Tuning a nanobody against a bacterial HNH endonuclease family protein

The starting nanobody covers a largely hydrophobic patch on its target, a bacterial HNH endonuclease family protein. The patch is formed by the target's first and last helices and the adjoining chain ends, and both framework residues and CDR loops lie against it.

Target sequence: MILLHSYLYAGGDQNELFDNDIEIEHIFPKKWQDTNYDGWLYADAESYLERLGNKIPFEKKLNIQAGNGYFGVKKVKYSDSSVYEVKCLGNYYKNDWIKDDIEKREESMIDRLISFFKENL

Starting binder: QVQLQESGGGLVQAGGSLRLSCAASGRLSDIIIEGWFRKAPGKEREFVAAIIPRLGPIYYADSVKGRFAFSRDNAKNTVYLQMNSLKPEDTAVYYCVALDLSLHPGSPLTFSLYWGQGTQVTVSS

None of these binders has been made or assayed, so all structures and binding effects are predictions. Residues are numbered sequentially along each chain, not by an antibody scheme. Each step makes one or two replacements in the parent, the best design so far.

1. I52V and R54S alter CDR2, where Ile52 touches target Met1, Ile110 and Ile114 and Arg54 has no lasting partner. The pair is predicted to be neutral, and the parent stays. The binder shifts, with Val52 keeping only target Ile110. New contacts, such as binder Ile32 with target Leu113, may offset the losses.

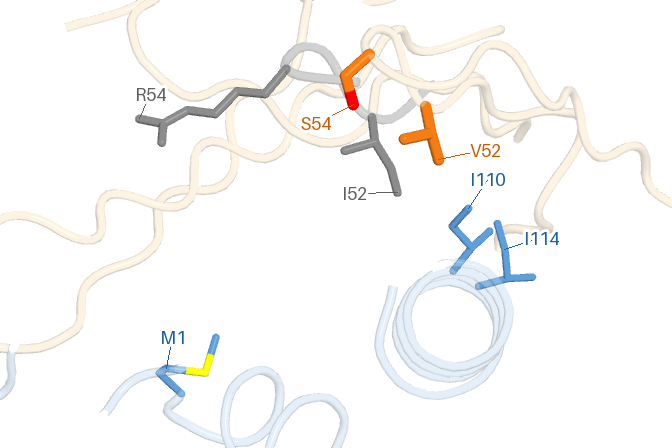
I52V and R54S, with old side chains in gray, new ones in orange, and target Met1, Ile110 and Ile114 in blue. The close-ups each come from a single predicted structure, whose polar contacts are dashed; the description keeps to bonds found in a majority of the models.

2. F111Y and L113T lie in CDR3, where Phe111 meets target Leu4 and Phe116, and binder Leu113 meets target Leu121. Computed binding is about the same, so neither is kept. In a shifted pose, Tyr111 retains target Phe116 and Thr113 retains target Leu121, which apparently suffices.

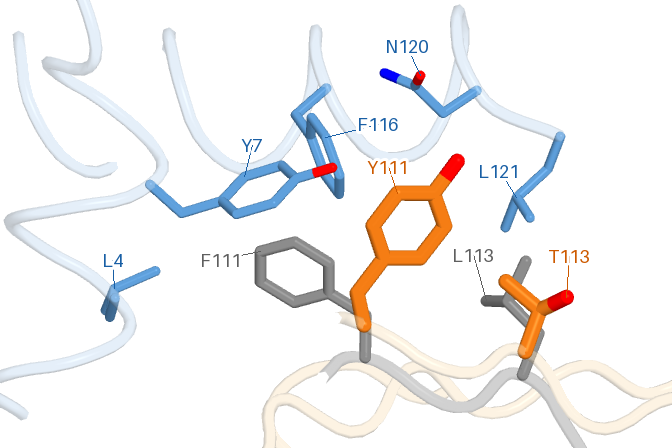
F111Y and L113T beside target Leu4, Phe116 and Leu121.

3. Y59N replaces a CDR2 tyrosine resting on target Ile110 and Ile114, and S107G a CDR3 serine grazing target Phe18. Predicted affinity holds level, and the parent stands. Asn59 keeps target Ile114 and hydrogen-bonds to target Lys118, perhaps compensating for lost hydrophobic contact.

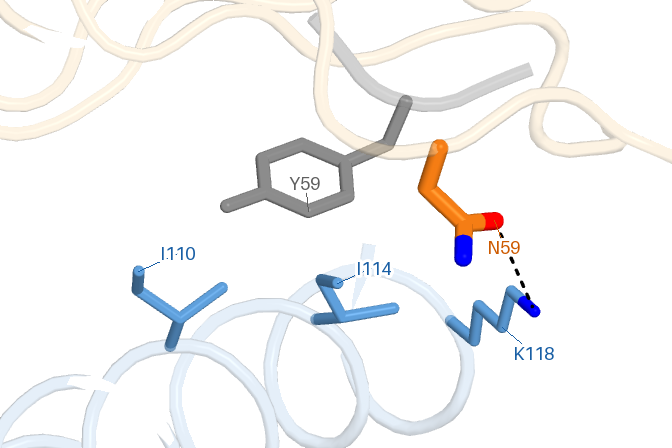
Y59N with target Ile110, Ile114 and Lys118.

4. L55F changes a CDR2 leucine on target Ile110, while L109R changes a CDR3 leucine on target Leu4 and Tyr7. The pair is predicted to be deleterious and is dropped. The variant cannot be placed reliably, so its contacts are unknown, though a charge may be ill suited to this nonpolar surface.

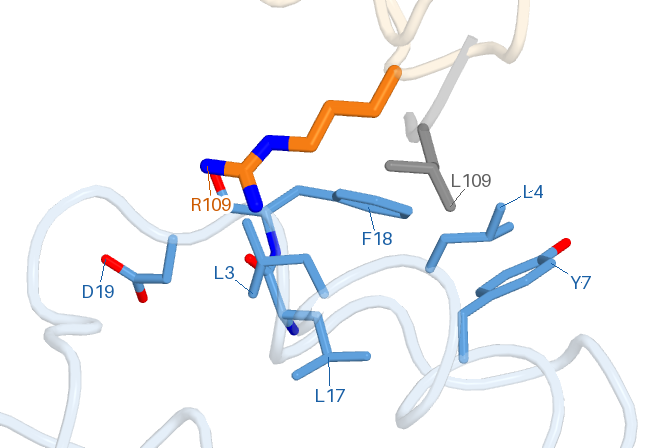
L109R laid onto the parent's pose, near target Leu4, Tyr7 and Phe18.

5. I32R replaces a CDR1 isoleucine that only brushes target Leu4. Predicted affinity increases, and the variant becomes the parent. Arg32 finds no consistent partner on the target, so the contacts do not explain the gain.

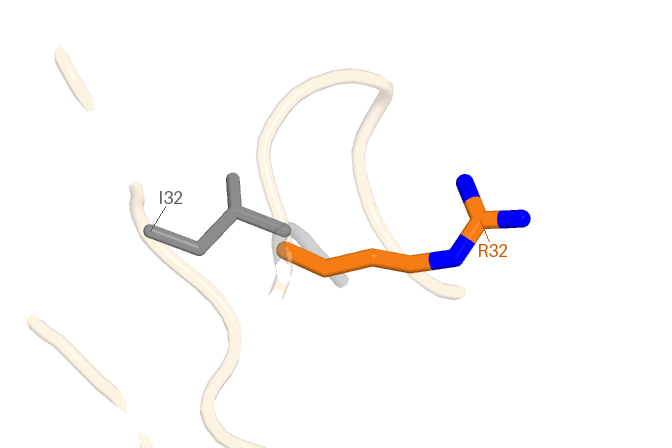
I32R with the old binder laid onto the new pose and no target residue close enough to draw.

6. L55W enlarges the CDR2 leucine lying against target Ile110. The replacement is predicted to be neutral and is not kept. Trp55 reaches target Glu106 as well as Ile110, suggesting that there is room for a large ring but little reward for it.

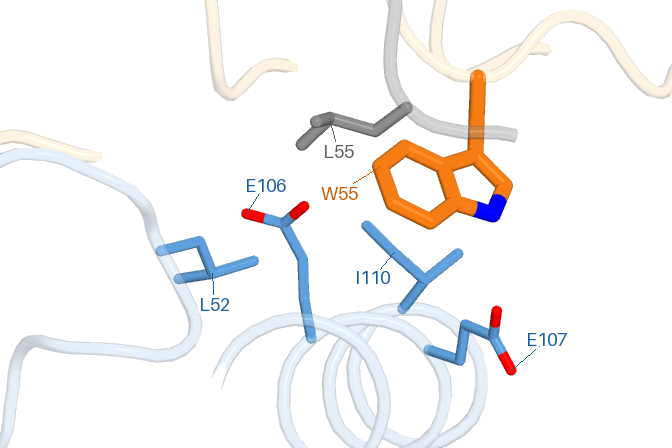
L55W near target Leu52, Glu106, Glu107 and Ile110.

7. L109S replaces a CDR3 leucine that, in the current parent, nestles among target His5, Phe18, Ile22 and Pro57 and hydrogen-bonds through its backbone to His5. Computed binding goes down, so leucine stays. Ser109 touches only target Met1 and is probably too small and polar to fill the site.

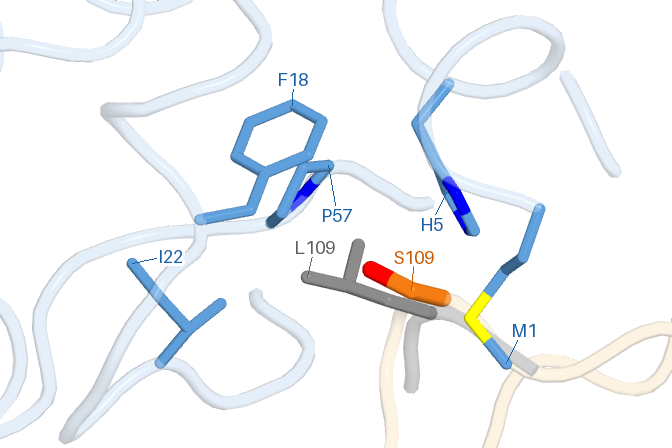
L109S with target Met1, His5, Phe18, Ile22 and Pro57.

8. H104T and P105D change CDR3 neighbours: His104 skims target Ile24, and Pro105 has no regular contact. The pair is predicted to be beneficial and is carried forward. Thr104 still skims that isoleucine, while Asp105 hydrogen-bonds to its backbone. This bond to a target strand may outweigh repulsion from nearby target Glu23, although neither replacement is tested alone.

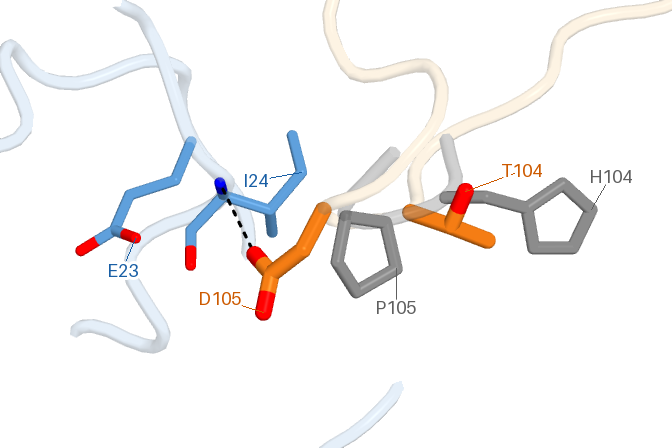
H104T and P105D beside target Glu23 and Ile24.

9. I31G removes a CDR1 side chain touching target Leu52, and D105S replaces the aspartate bonded to target Ile24. Predicted affinity decreases sharply, and the parent is retained. The pose moves, Gly31 loses contact, and Ser105 bonds to target Glu23 instead. Relieving the charge repulsion apparently cannot make up for the lost interactions, though either replacement could be responsible.

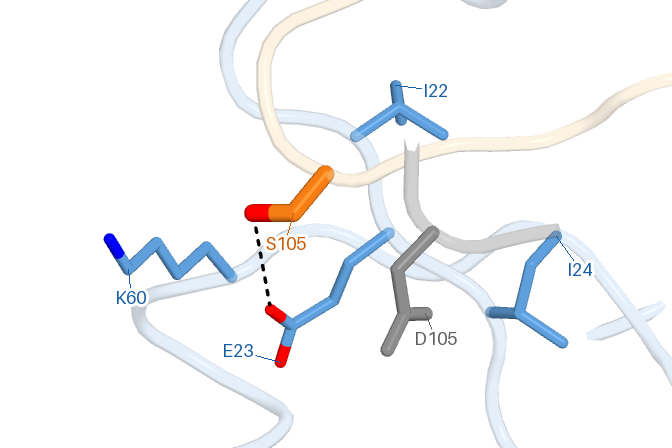
D105S with target Ile22, Glu23, Ile24 and Lys60.

10. F111Y and L113V act on CDR3, where Phe111 now touches target Met1, Leu4 and His5, and binder Leu113 touches target Leu121. Computed binding goes up, giving a new parent. Tyr111 trades target His5 for Phe116, and Val113 keeps target Leu121. Bridging both target helices may help, but F111Y was also in the neutral pair of step 2, so the valine or the changed parent probably matters.

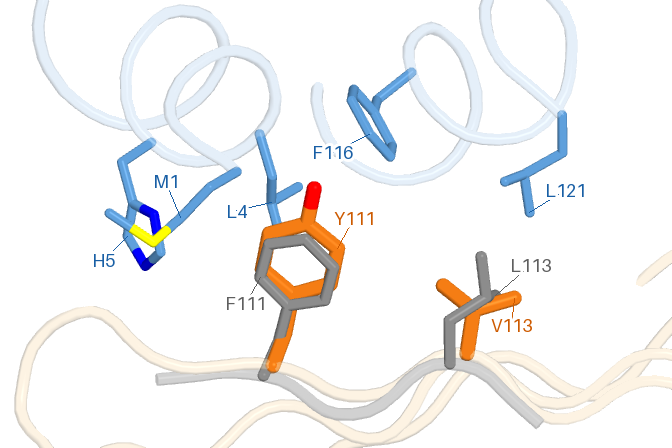
F111Y and L113V with target Met1, Leu4, His5, Phe116 and Leu121.

11. G35A adds a methyl group to a CDR1 glycine in faint contact with target Phe117. This is predicted to be strongly deleterious, and glycine stays. Ala35 makes no stable contact, the binder shifts, and its Ile33 and Phe47 both lose target Phe117. Glycine likely leaves the space needed to seat that ring.

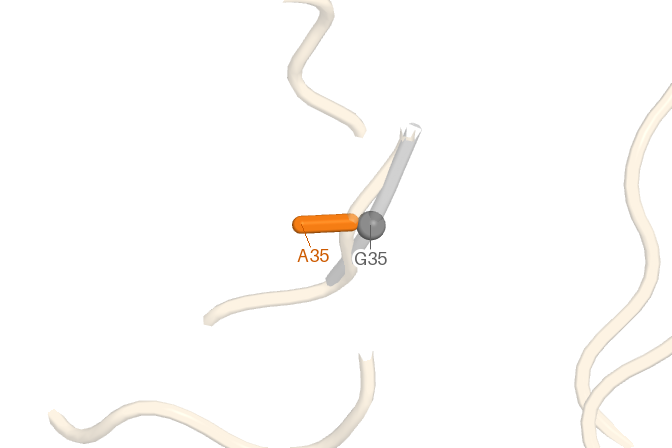
G35A with the old binder laid onto the new pose and no target residue within drawing range.

12. I52V and P57S fall in CDR2, where Ile52 now contacts target Ile110, Leu113 and Ile114 and Pro57 has no steady partner. Predicted affinity decreases, and both are discarded. Val52 loses target Leu113 and binder Asp105 loses its hydrogen bond, although binder Arg54 gains a salt bridge to target Glu106 while nearing target Arg51. Since I52V was tolerated in step 1, the cost may reflect the lost proline or the different parent.

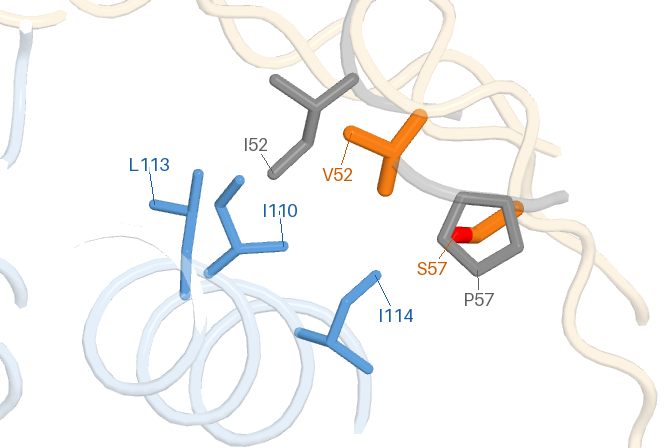
I52V and P57S with target Ile110, Leu113 and Ile114.

13. I52M replaces the same isoleucine on the target's last helix, and L101R a CDR3 leucine lightly touching target Leu4, Leu8, Leu52 and Leu113. Computed binding goes down steeply, leaving the parent in place. No dependable pose emerges. A charge among leucines is a plausible cause, but the methionine may contribute.

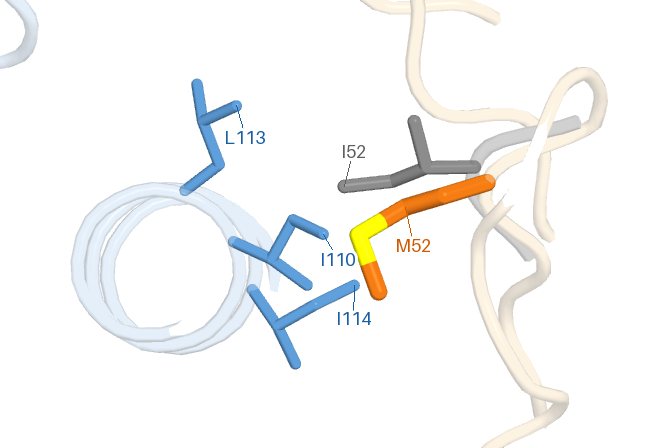
I52M laid onto the parent's pose, beside target Ile110, Leu113 and Ile114.

14. T104P and L109N alter CDR3, where Thr104 grazes target Ile24 and Leu109 sits among target His5, Phe18, Ile22 and Pro57. The pair is predicted to be deleterious and is set aside. Pro104 has no lasting contact, Asn109 keeps only target His5, and binder Asp105 loses its hydrogen bond. As in step 7, a polar residue seems a poor substitute for this leucine.

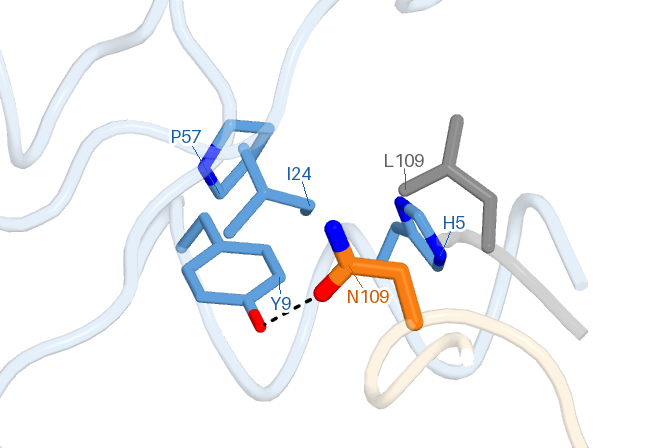
L109N with the old binder laid onto the new pose, near target His5, Tyr9, Ile24 and Pro57.

15. E34M in CDR1 and S102R in CDR3 replace residues with no persistent target contact. Predicted affinity decreases, so the parent stays. Neither new side chain engages the target. Binder Leu109 loses target Pro57 and binder Leu101 gains target Leu113, but these changes offer no clear explanation.

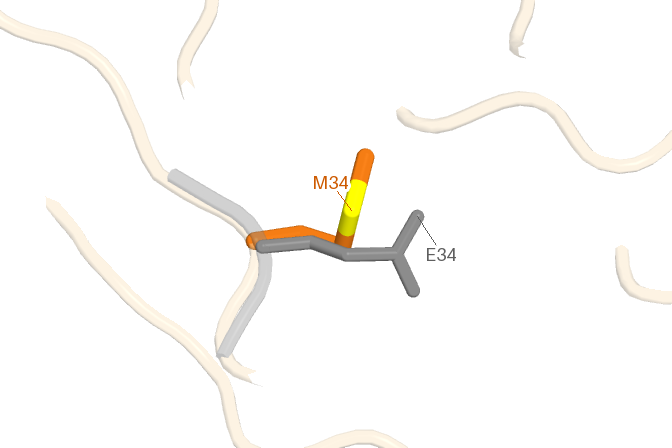
E34M, with no target residue near enough to draw.

16. I52T replaces the CDR2 isoleucine on target Ile110, Leu113 and Ile114, and Y111L the CDR3 tyrosine on target Met1, Leu4 and Phe116. Computed binding goes far down, and neither is kept. The pose shifts, Thr52 loses target Leu113, Leu111 holds only target Leu4, and binder Asp105 loses its hydrogen bond. Thinner packing at both sites probably loosens the fit.

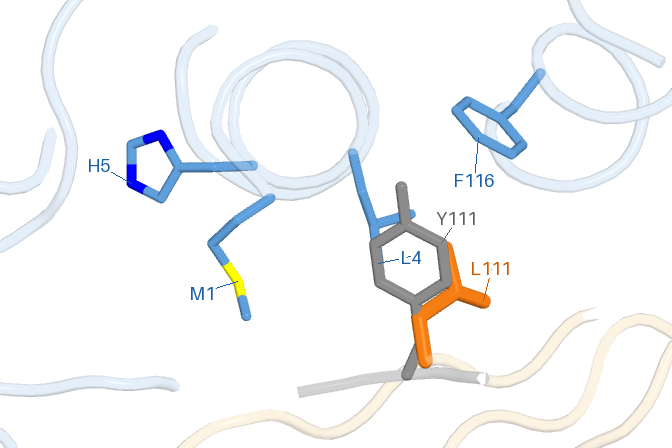
Y111L with target Met1, Leu4, His5 and Phe116.

17. L99V and L101P change CDR3, where Leu99 lies against target Phe116 and Phe117 and Leu101 brushes the target leucines named in step 13. The pair is predicted to be strongly deleterious and is dropped. Val99 keeps its partners and adds target Leu121, and Pro101 meets target Leu4. However, binder Ile52 loses target Ile114 and binder Leu103 loses target Lys55, possibly because proline or the branched valine distorts the loop.

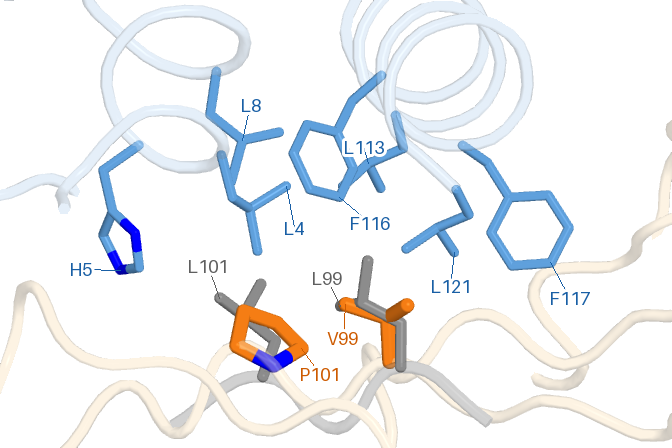
L99V and L101P with target Leu4, Leu8, Leu113, Phe116, Phe117 and Leu121.

The best design is the parent from step 10, carrying I32R, H104T, P105D, F111Y and L113V. Its predicted binding is far better than that of the starting binder, and its interface is modelled with moderate confidence.

Final binder: QVQLQESGGGLVQAGGSLRLSCAASGRLSDIRIEGWFRKAPGKEREFVAAIIPRLGPIYYADSVKGRFAFSRDNAKNTVYLQMNSLKPEDTAVYYCVALDLSLTDGSPLTYSVYWGQGTQVTVSS

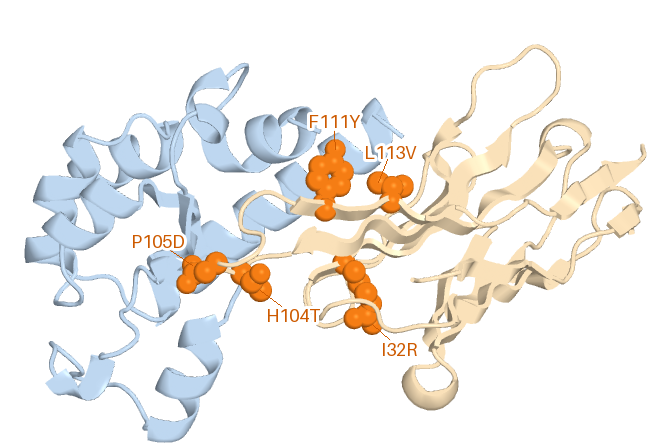
The final complex, with the target in pale blue, the binder in pale orange, and side chains that differ from the start as orange spheres.

Against this target, the predictions favor a close hydrophobic fit around the last helix. Binder Ile33, Phe37, Phe47, Ala50, Val97 and Leu99 surround target Phe117, with Gly35 apparently leaving room for it. Binder Ile52, Leu55 and Tyr59 cover target Ile110, and positions 55 and 59 tolerate some variation. Target Leu121 is held by binder Phe37, Val113 and Trp115, and its backbone by binder Arg45.

In CDR3, they favor a leucine at 109 for the site around target Phe18 and Ile22, and an aromatic ring at 111 spanning target Leu4 and Phe116. An aspartate at 105 that bonds to the backbone of target Ile24 also appears useful, though the evidence for 105 and 111 comes from paired replacements. In CDR1, arginine is preferred to isoleucine at 32, for no visible reason.

The clearest things to avoid in the binder are added bulk at 35 and polar residues at 109. Paired replacements also caution against arginine or proline at 101, stripping the side chain from 31, and giving up isoleucine at 52.